Researcher: The target is a RusA-like crossover junction endodeoxyribonuclease from an unclassified Caudoviricetes virus, possibly just one domain of it. Where does the 91-residue minibinder sit?
Target: MSDYTFELPIYGMIKQTKSNRNAAMTFNWCRAAKCWTYDEAKKKFKKHMEPQIKQFDPIDLKIRIKYVYYAKRKGTDLDNFVSVVKKFFQDSLSEHGFIPDDNTSYIIKSSEEYGGIDRDNPRVMAYITIVE
Starting binder: SEEDEEDLNKLIKIVTKIIKKYADEDESEEEVEELINKVTKFIKKAFKNEKAKKQLKAILKYYEEEEGDEEAEEEFMTQLFMLYLSMKLQQ

Modeller: It covers the target's W29 to A41, a basic loop from K72 to D77, a helix from N80 to F88, and nearby Y11. The structures are computed, and each effect on binding is a judgment from a predicted interface, with nothing measured.

Researcher: What does E74F/E75Y/S86P do to the starting design?

Modeller: Predicted affinity decreases sharply, and the binder cannot be placed reliably. Originally, its E74 lies against the target's I14, E75 hydrogen-bonds to Y11 and pairs with R73, and S86 hydrogen-bonds to N80. Losing acids near a basic loop could hurt, as could proline within helix 4.

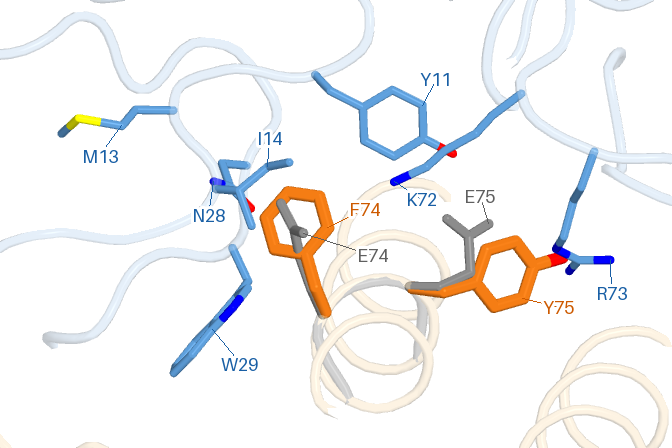
E74F and E75Y overlaid on the earlier pose near target Y11, I14 and R73, with old side chains gray, new ones orange and target residues blue. Dashes in these pictures mark polar contacts in a single prediction; the text counts only contacts that most of the models share.

Researcher: And L35E, in helix 2?

Modeller: It is predicted to weaken binding. Leucine rests against the target's R31, A32, A33 and W36. Glutamate gains a salt bridge to R31 and backbone hydrogen bonds, but leaves W36. Nonpolar cover of that tryptophan seems worth more.

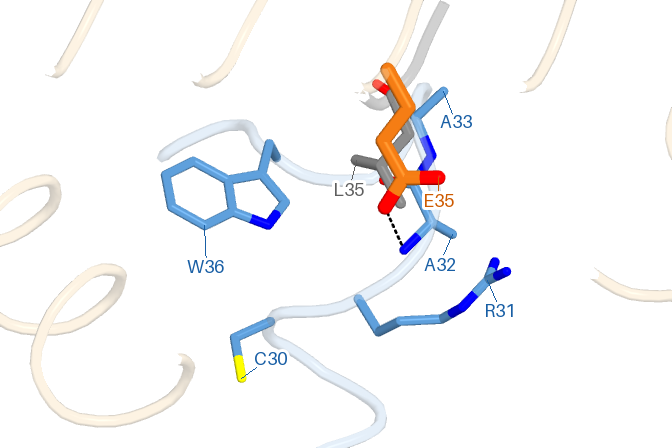
L35E beside target R31, A32, A33 and W36.

Researcher: What about D24I?

Modeller: Predicted binding is essentially unchanged. This binder loop residue gives up a salt bridge with the target's R21 and only grazes R31, suggesting the bridge contributes little. The starting design remains the running best.

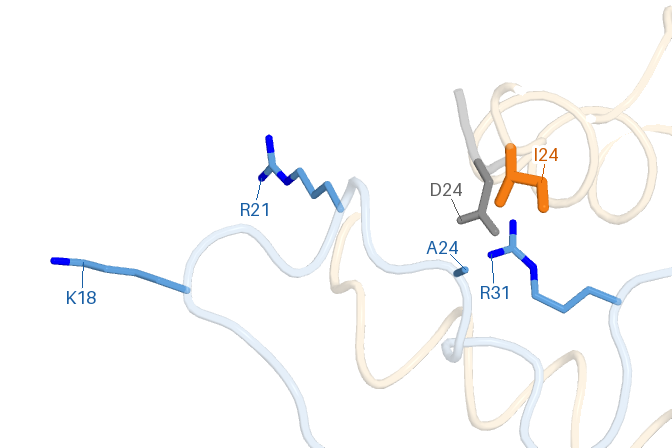
D24I near target R21 and R31.

Researcher: How does V39A/E70D/F81L fare?

Modeller: It is predicted to impair binding severely. The binder's F81 lies among the target's W29, W36 and A41, whereas leucine reaches only C30 and W36. A39 still meets W36, and position 70 was hardly engaged. The lost ring is a plausible cause, though it is not isolated.

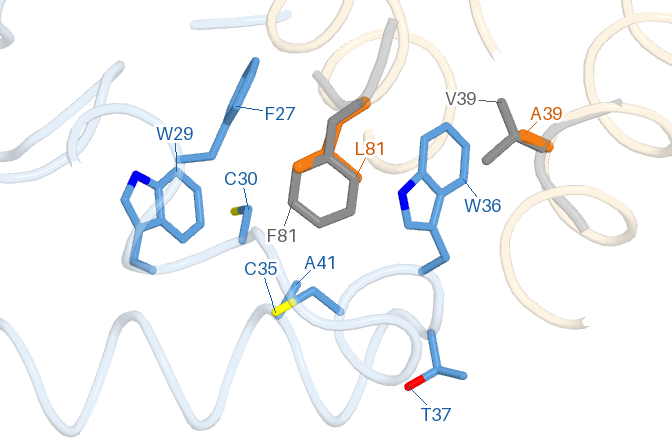
F81L and V39A among target W29, C30, W36 and A41.

Researcher: What happens with Y62L, in helix 3?

Modeller: Predicted affinity increases, making this the running best. Tyrosine leans on the target's R73, while leucine just brushes G75 and T76. The binder's E66 now pairs with R73 in place of E75, and its E71 and E74 engage K72. Removing the ring may let the basic loop settle among these acids.

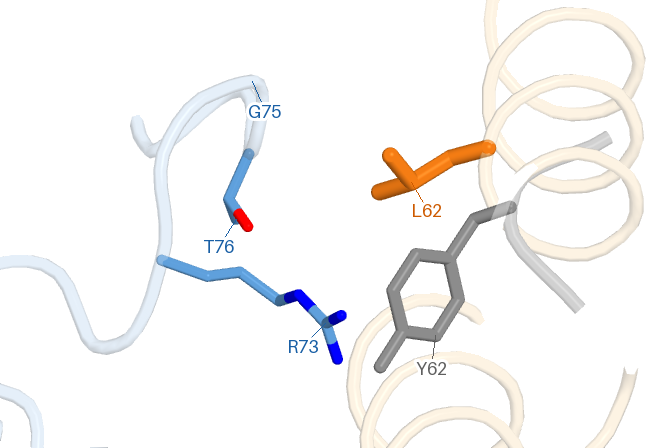
Y62L beside target R73, G75 and T76.

Researcher: With Y62L carried forward, what does K38F do?

Modeller: It is predicted to weaken binding greatly. The binder's lysine, in helix 2, hydrogen-bonds to the backbone of the target's A33 and W36. Phenylalanine still touches W36 but cannot donate those bonds, which probably help anchor the helix.

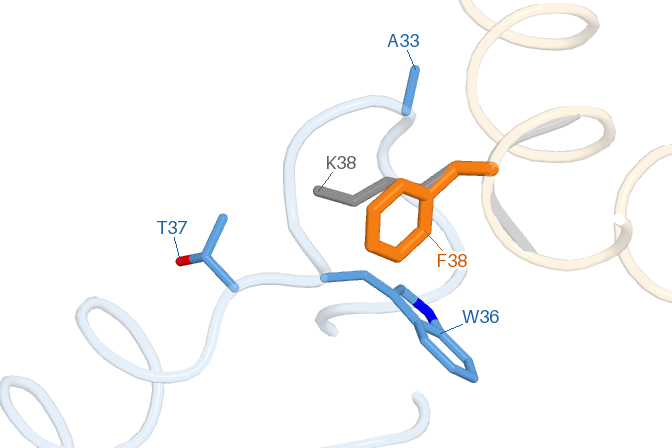
K38F near target A33, W36 and T37.

Researcher: And E71R/F81N/Y84V?

Modeller: Predicted affinity falls steeply, with no dependable placement. In the running best, the binder's E71 pairs with the target's R119, and its F81 and Y84 both contact W36. The variant reverses that charge and removes both rings, so several explanations compete.

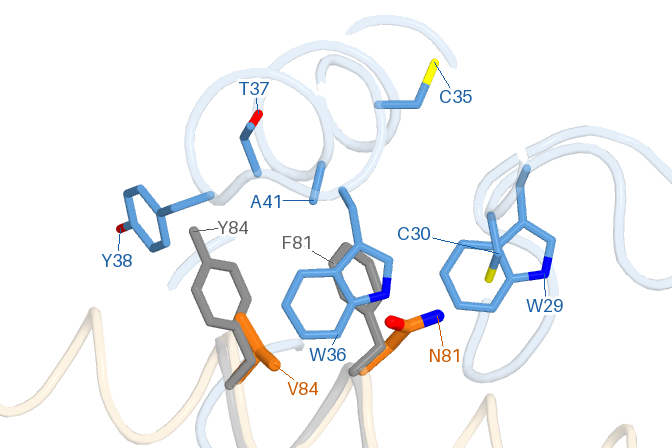
F81N and Y84V overlaid on the earlier pose near target W29, W36 and T37.

Researcher: What about E75K/S86A/L89Q?

Modeller: This is predicted to impair binding heavily, leaving the pose uncertain. The binder's E75 had hydrogen-bonded to the target's Y11 and T76, S86 had bonded to N80, and L89 had rested on Y38, V84 and K87. Lysine beside the target's R73 could be repelled, and glutamine offers less nonpolar surface than leucine.

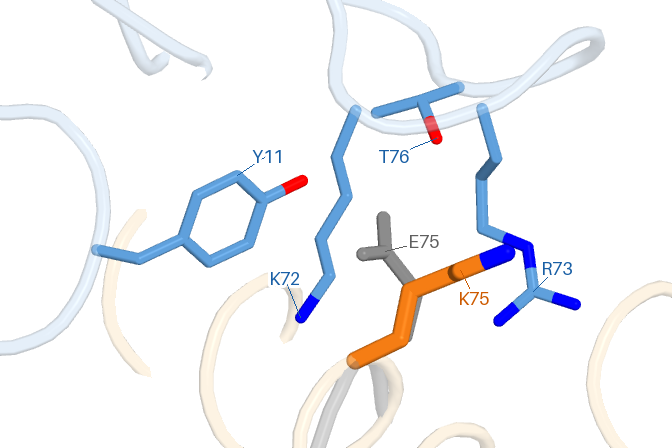
E75K overlaid on the earlier pose near target Y11, R73 and T76.

Researcher: How about Q79H/Y84K/L89F?

Modeller: Predicted affinity decreases. The binder's H79 adds a hydrogen bond to the target's Y11, K84 trades T37 contact for a bond to the W36 backbone, and F89 keeps leucine's partners. Helix 2 loses some contacts with the target's R31 and A33, but no single change is clearly responsible.

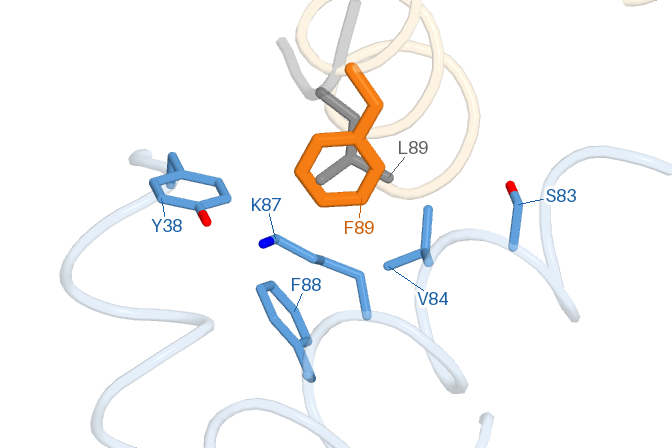
L89F against target Y38, V84 and K87.

Researcher: What comes of Y22W/F42W/L85W?

Modeller: The prediction is much weaker binding, in a shifted pose. The binder's W22 meets the target's K15 instead of A23, and W42 keeps contact with W36. W85 retains leucine's partners Y38, A41 and V84 but loses F88. Together, the tryptophans may be too bulky for the original fit.

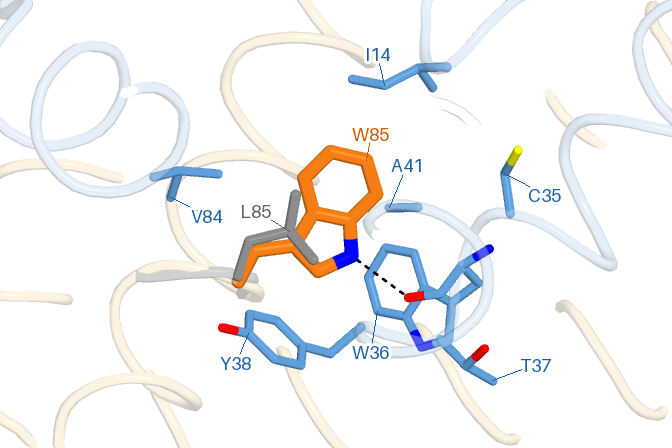
L85W among target W36, Y38, A41 and V84.

Researcher: And S86L?

Modeller: It is predicted to impair binding. Leucine still touches the target's N80 but lacks serine's hydrogen bond to it. Either the missing bond or the extra bulk could explain that.

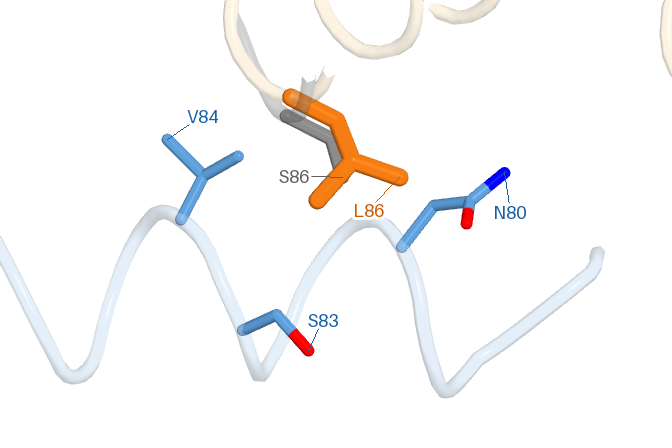
S86L beside target N80, S83 and V84.

Researcher: What does Q55I/E66Q/T78N do?

Modeller: Predicted affinity drops sharply, and no trustworthy pose emerges. The binder's Q55 had hydrogen-bonded to the target's N80, E66 had paired with R73, and T78 had nestled against Y11 and F81. The changes remove a polar amide, a charge and a methyl group, and their effects cannot be separated.

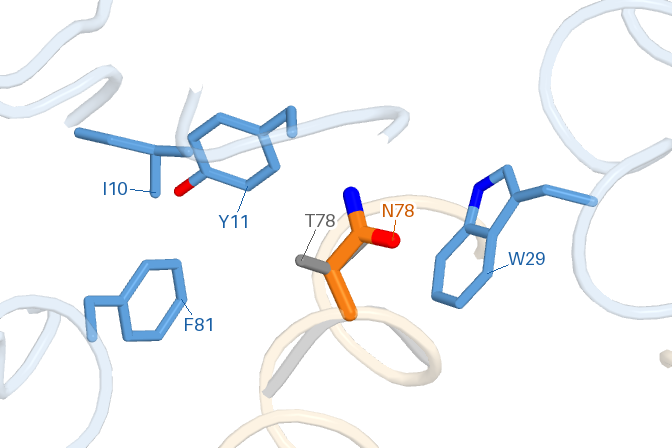
T78N overlaid on the earlier pose near target Y11 and F81.

Researcher: What about I18F/K38M/E66D?

Modeller: It is predicted to weaken binding considerably. The binder's position 18 stays marginal, and D66 preserves the salt bridge to the target's R73. M38 touches W36 but loses lysine's backbone hydrogen bonds. That echoes K38F, making it the likeliest cause.

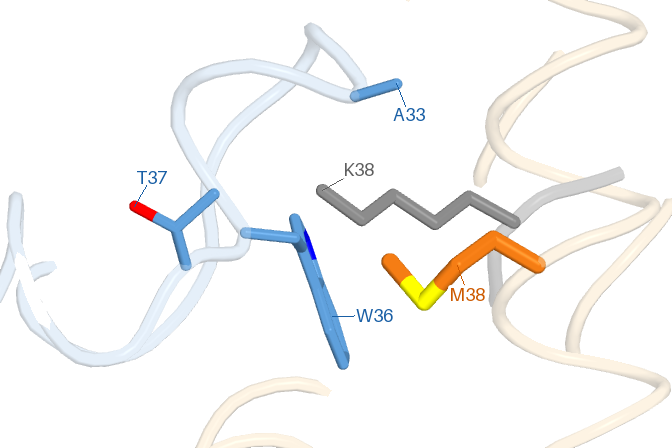
K38M near target A33, W36 and T37.

Researcher: And E74Y?

Modeller: Predicted affinity decreases drastically, and the binder has no reliable placement. Its E74, in helix 4, had paired with the target's K72. Losing the charge, adding a ring, or both may be responsible, consistent with the earlier variant containing E74F.

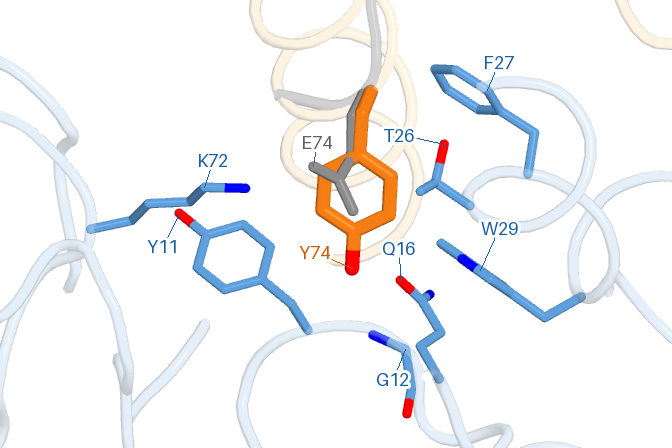
E74Y overlaid on the earlier pose near target Y11, W29 and K72.

Researcher: How does L89P fare?

Modeller: Binding is predicted to weaken. Leucine, near the end of helix 4, covers the target's Y38, V84 and K87, while proline makes no lasting contact. The loss of that cover probably matters, and proline may also fray the helix.

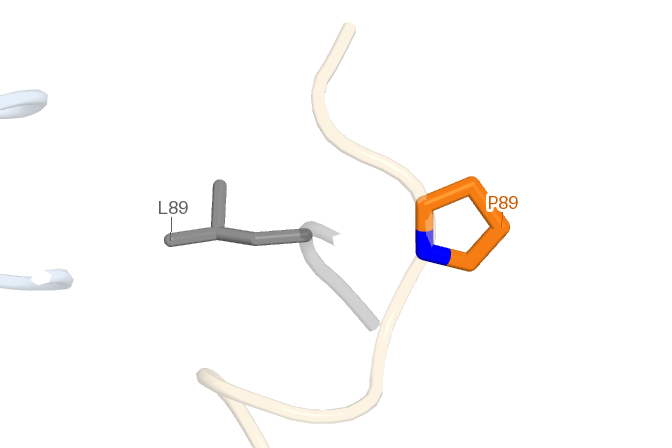
L89P with the old binder overlaid on the new pose, and no target residue near enough to draw.

Researcher: What about L35H/K38R/L89D?

Modeller: A large decrease in affinity is predicted. The binder's H35 bonds to the target's A33 backbone but leaves R31 and A32. D89 bonds to Y38 and pairs with K87 but leaves V84. R38 only skims the surface, without lysine's hydrogen bonds, hinting that positive charge alone is insufficient there.

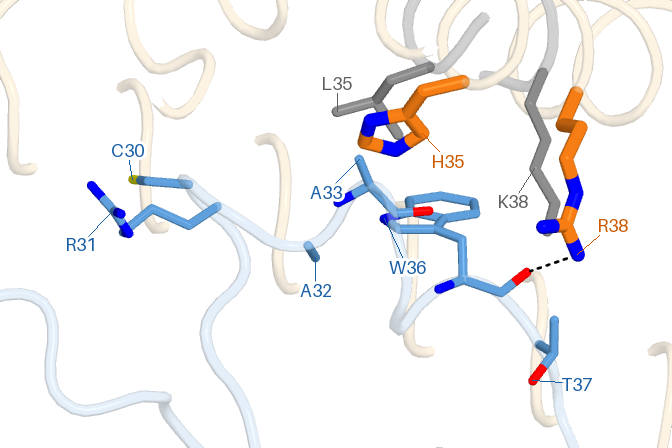
L35H and K38R near target R31, A32, A33 and W36.

Researcher: And S86A by itself?

Modeller: Predicted affinity holds about level. Alanine touches the target's N80 without serine's hydrogen bond, so that bond looks dispensable. The S86L penalty therefore probably reflects bulk, and the E75K/S86A/L89Q result more likely comes from its other changes. The running best keeps serine.

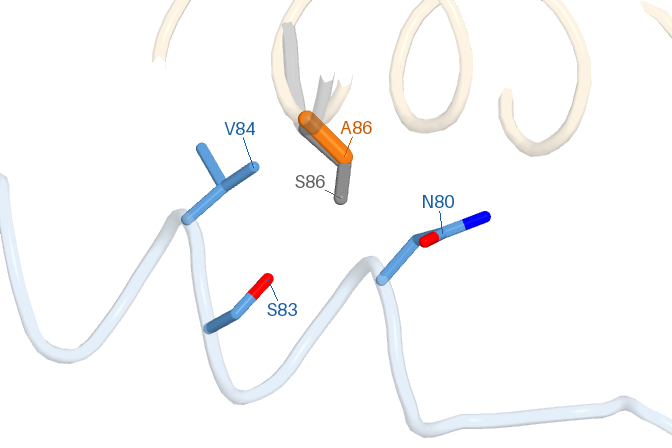
S86A beside target N80, S83 and V84.

Researcher: What does E34K/E75D/L89M do?

Modeller: It leaves predicted binding much the same and is not carried forward. The binder's K34 has a fainter contact with the target's A33 than glutamate did. D75 keeps the Y11 hydrogen bond, loses the one to T76 and pairs with R73, while M89 keeps leucine's partners. These changes appear tolerated together.

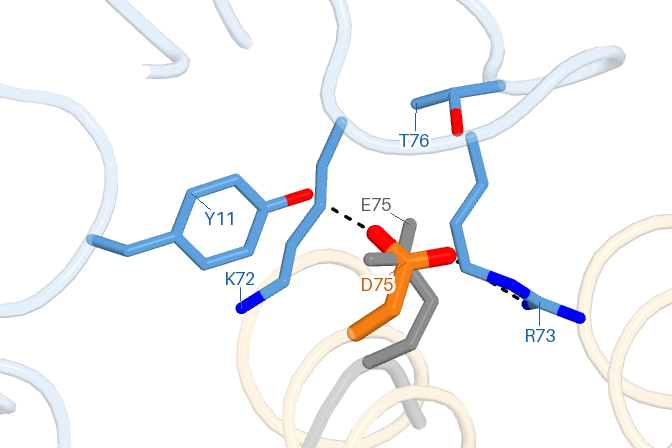
E75D among target Y11, R73 and T76.

Researcher: And L35F/E75D/Y84K?

Modeller: This is predicted to strengthen binding, and it becomes the running best. The binder's F35 retains the target's R31, A32 and W36 and adds A33. D75 keeps the bonds to Y11 and T76 and gains a salt bridge with R73. K84 stays against W36 but leaves T37, which the binder's F81 now reaches. L35F is a tempting explanation, since the others appeared in variants without a predicted gain, but nothing isolates it.

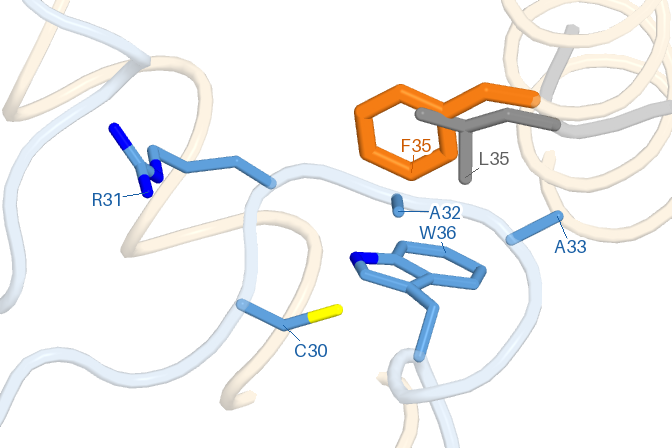
L35F against target R31, A32, A33 and W36.

Researcher: Which design is best overall?

Modeller: The one carrying L35F/Y62L/E75D/Y84K. It is predicted to bind better than the start, with a confidently modelled interface.
Final binder: SEEDEEDLNKLIKIVTKIIKKYADEDESEEEVEEFINKVTKFIKKAFKNEKAKKQLKAILKLYEEEEGDEEAEEDFMTQLFMLKLSMKLQQ

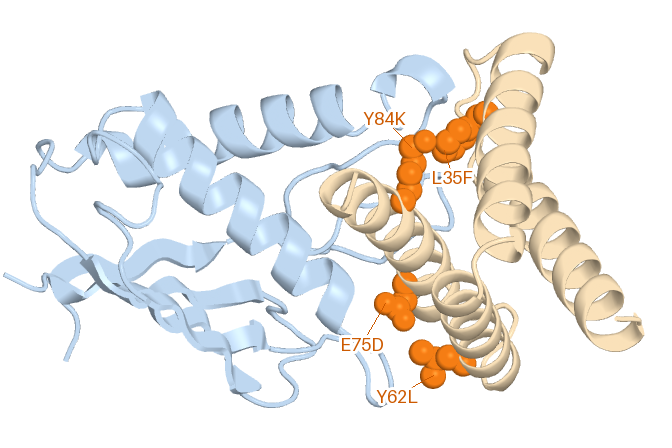
The final complex, with the target pale blue, the binder pale orange and side chains that differ from the start as orange spheres.

Researcher: So what does this target want from a binder?

Modeller: The predictions favor nonpolar cover around the target's W36, supplied by the binder's F35, V39, F42 and F81, with lysine at binder position 38 to reach the nearby backbone. Along helix 4, they favor keeping M82, L85 and leucine or methionine at 89 against the target's V84 and its neighbours, with small serine or alanine at 86 facing N80. Some of these preferences rest only on contacts or grouped changes.

Around the target's K72, R73 and R119, they favor acids at binder positions 66, 71, 74 and 75, and leucine over tyrosine at 62. The clearest things to avoid in the binder are glutamate at 35, an aromatic ring at 38 or 74, bulk at 86 and proline at 89. An added salt bridge is not predicted to pay off when it costs nonpolar contact with the target's W36.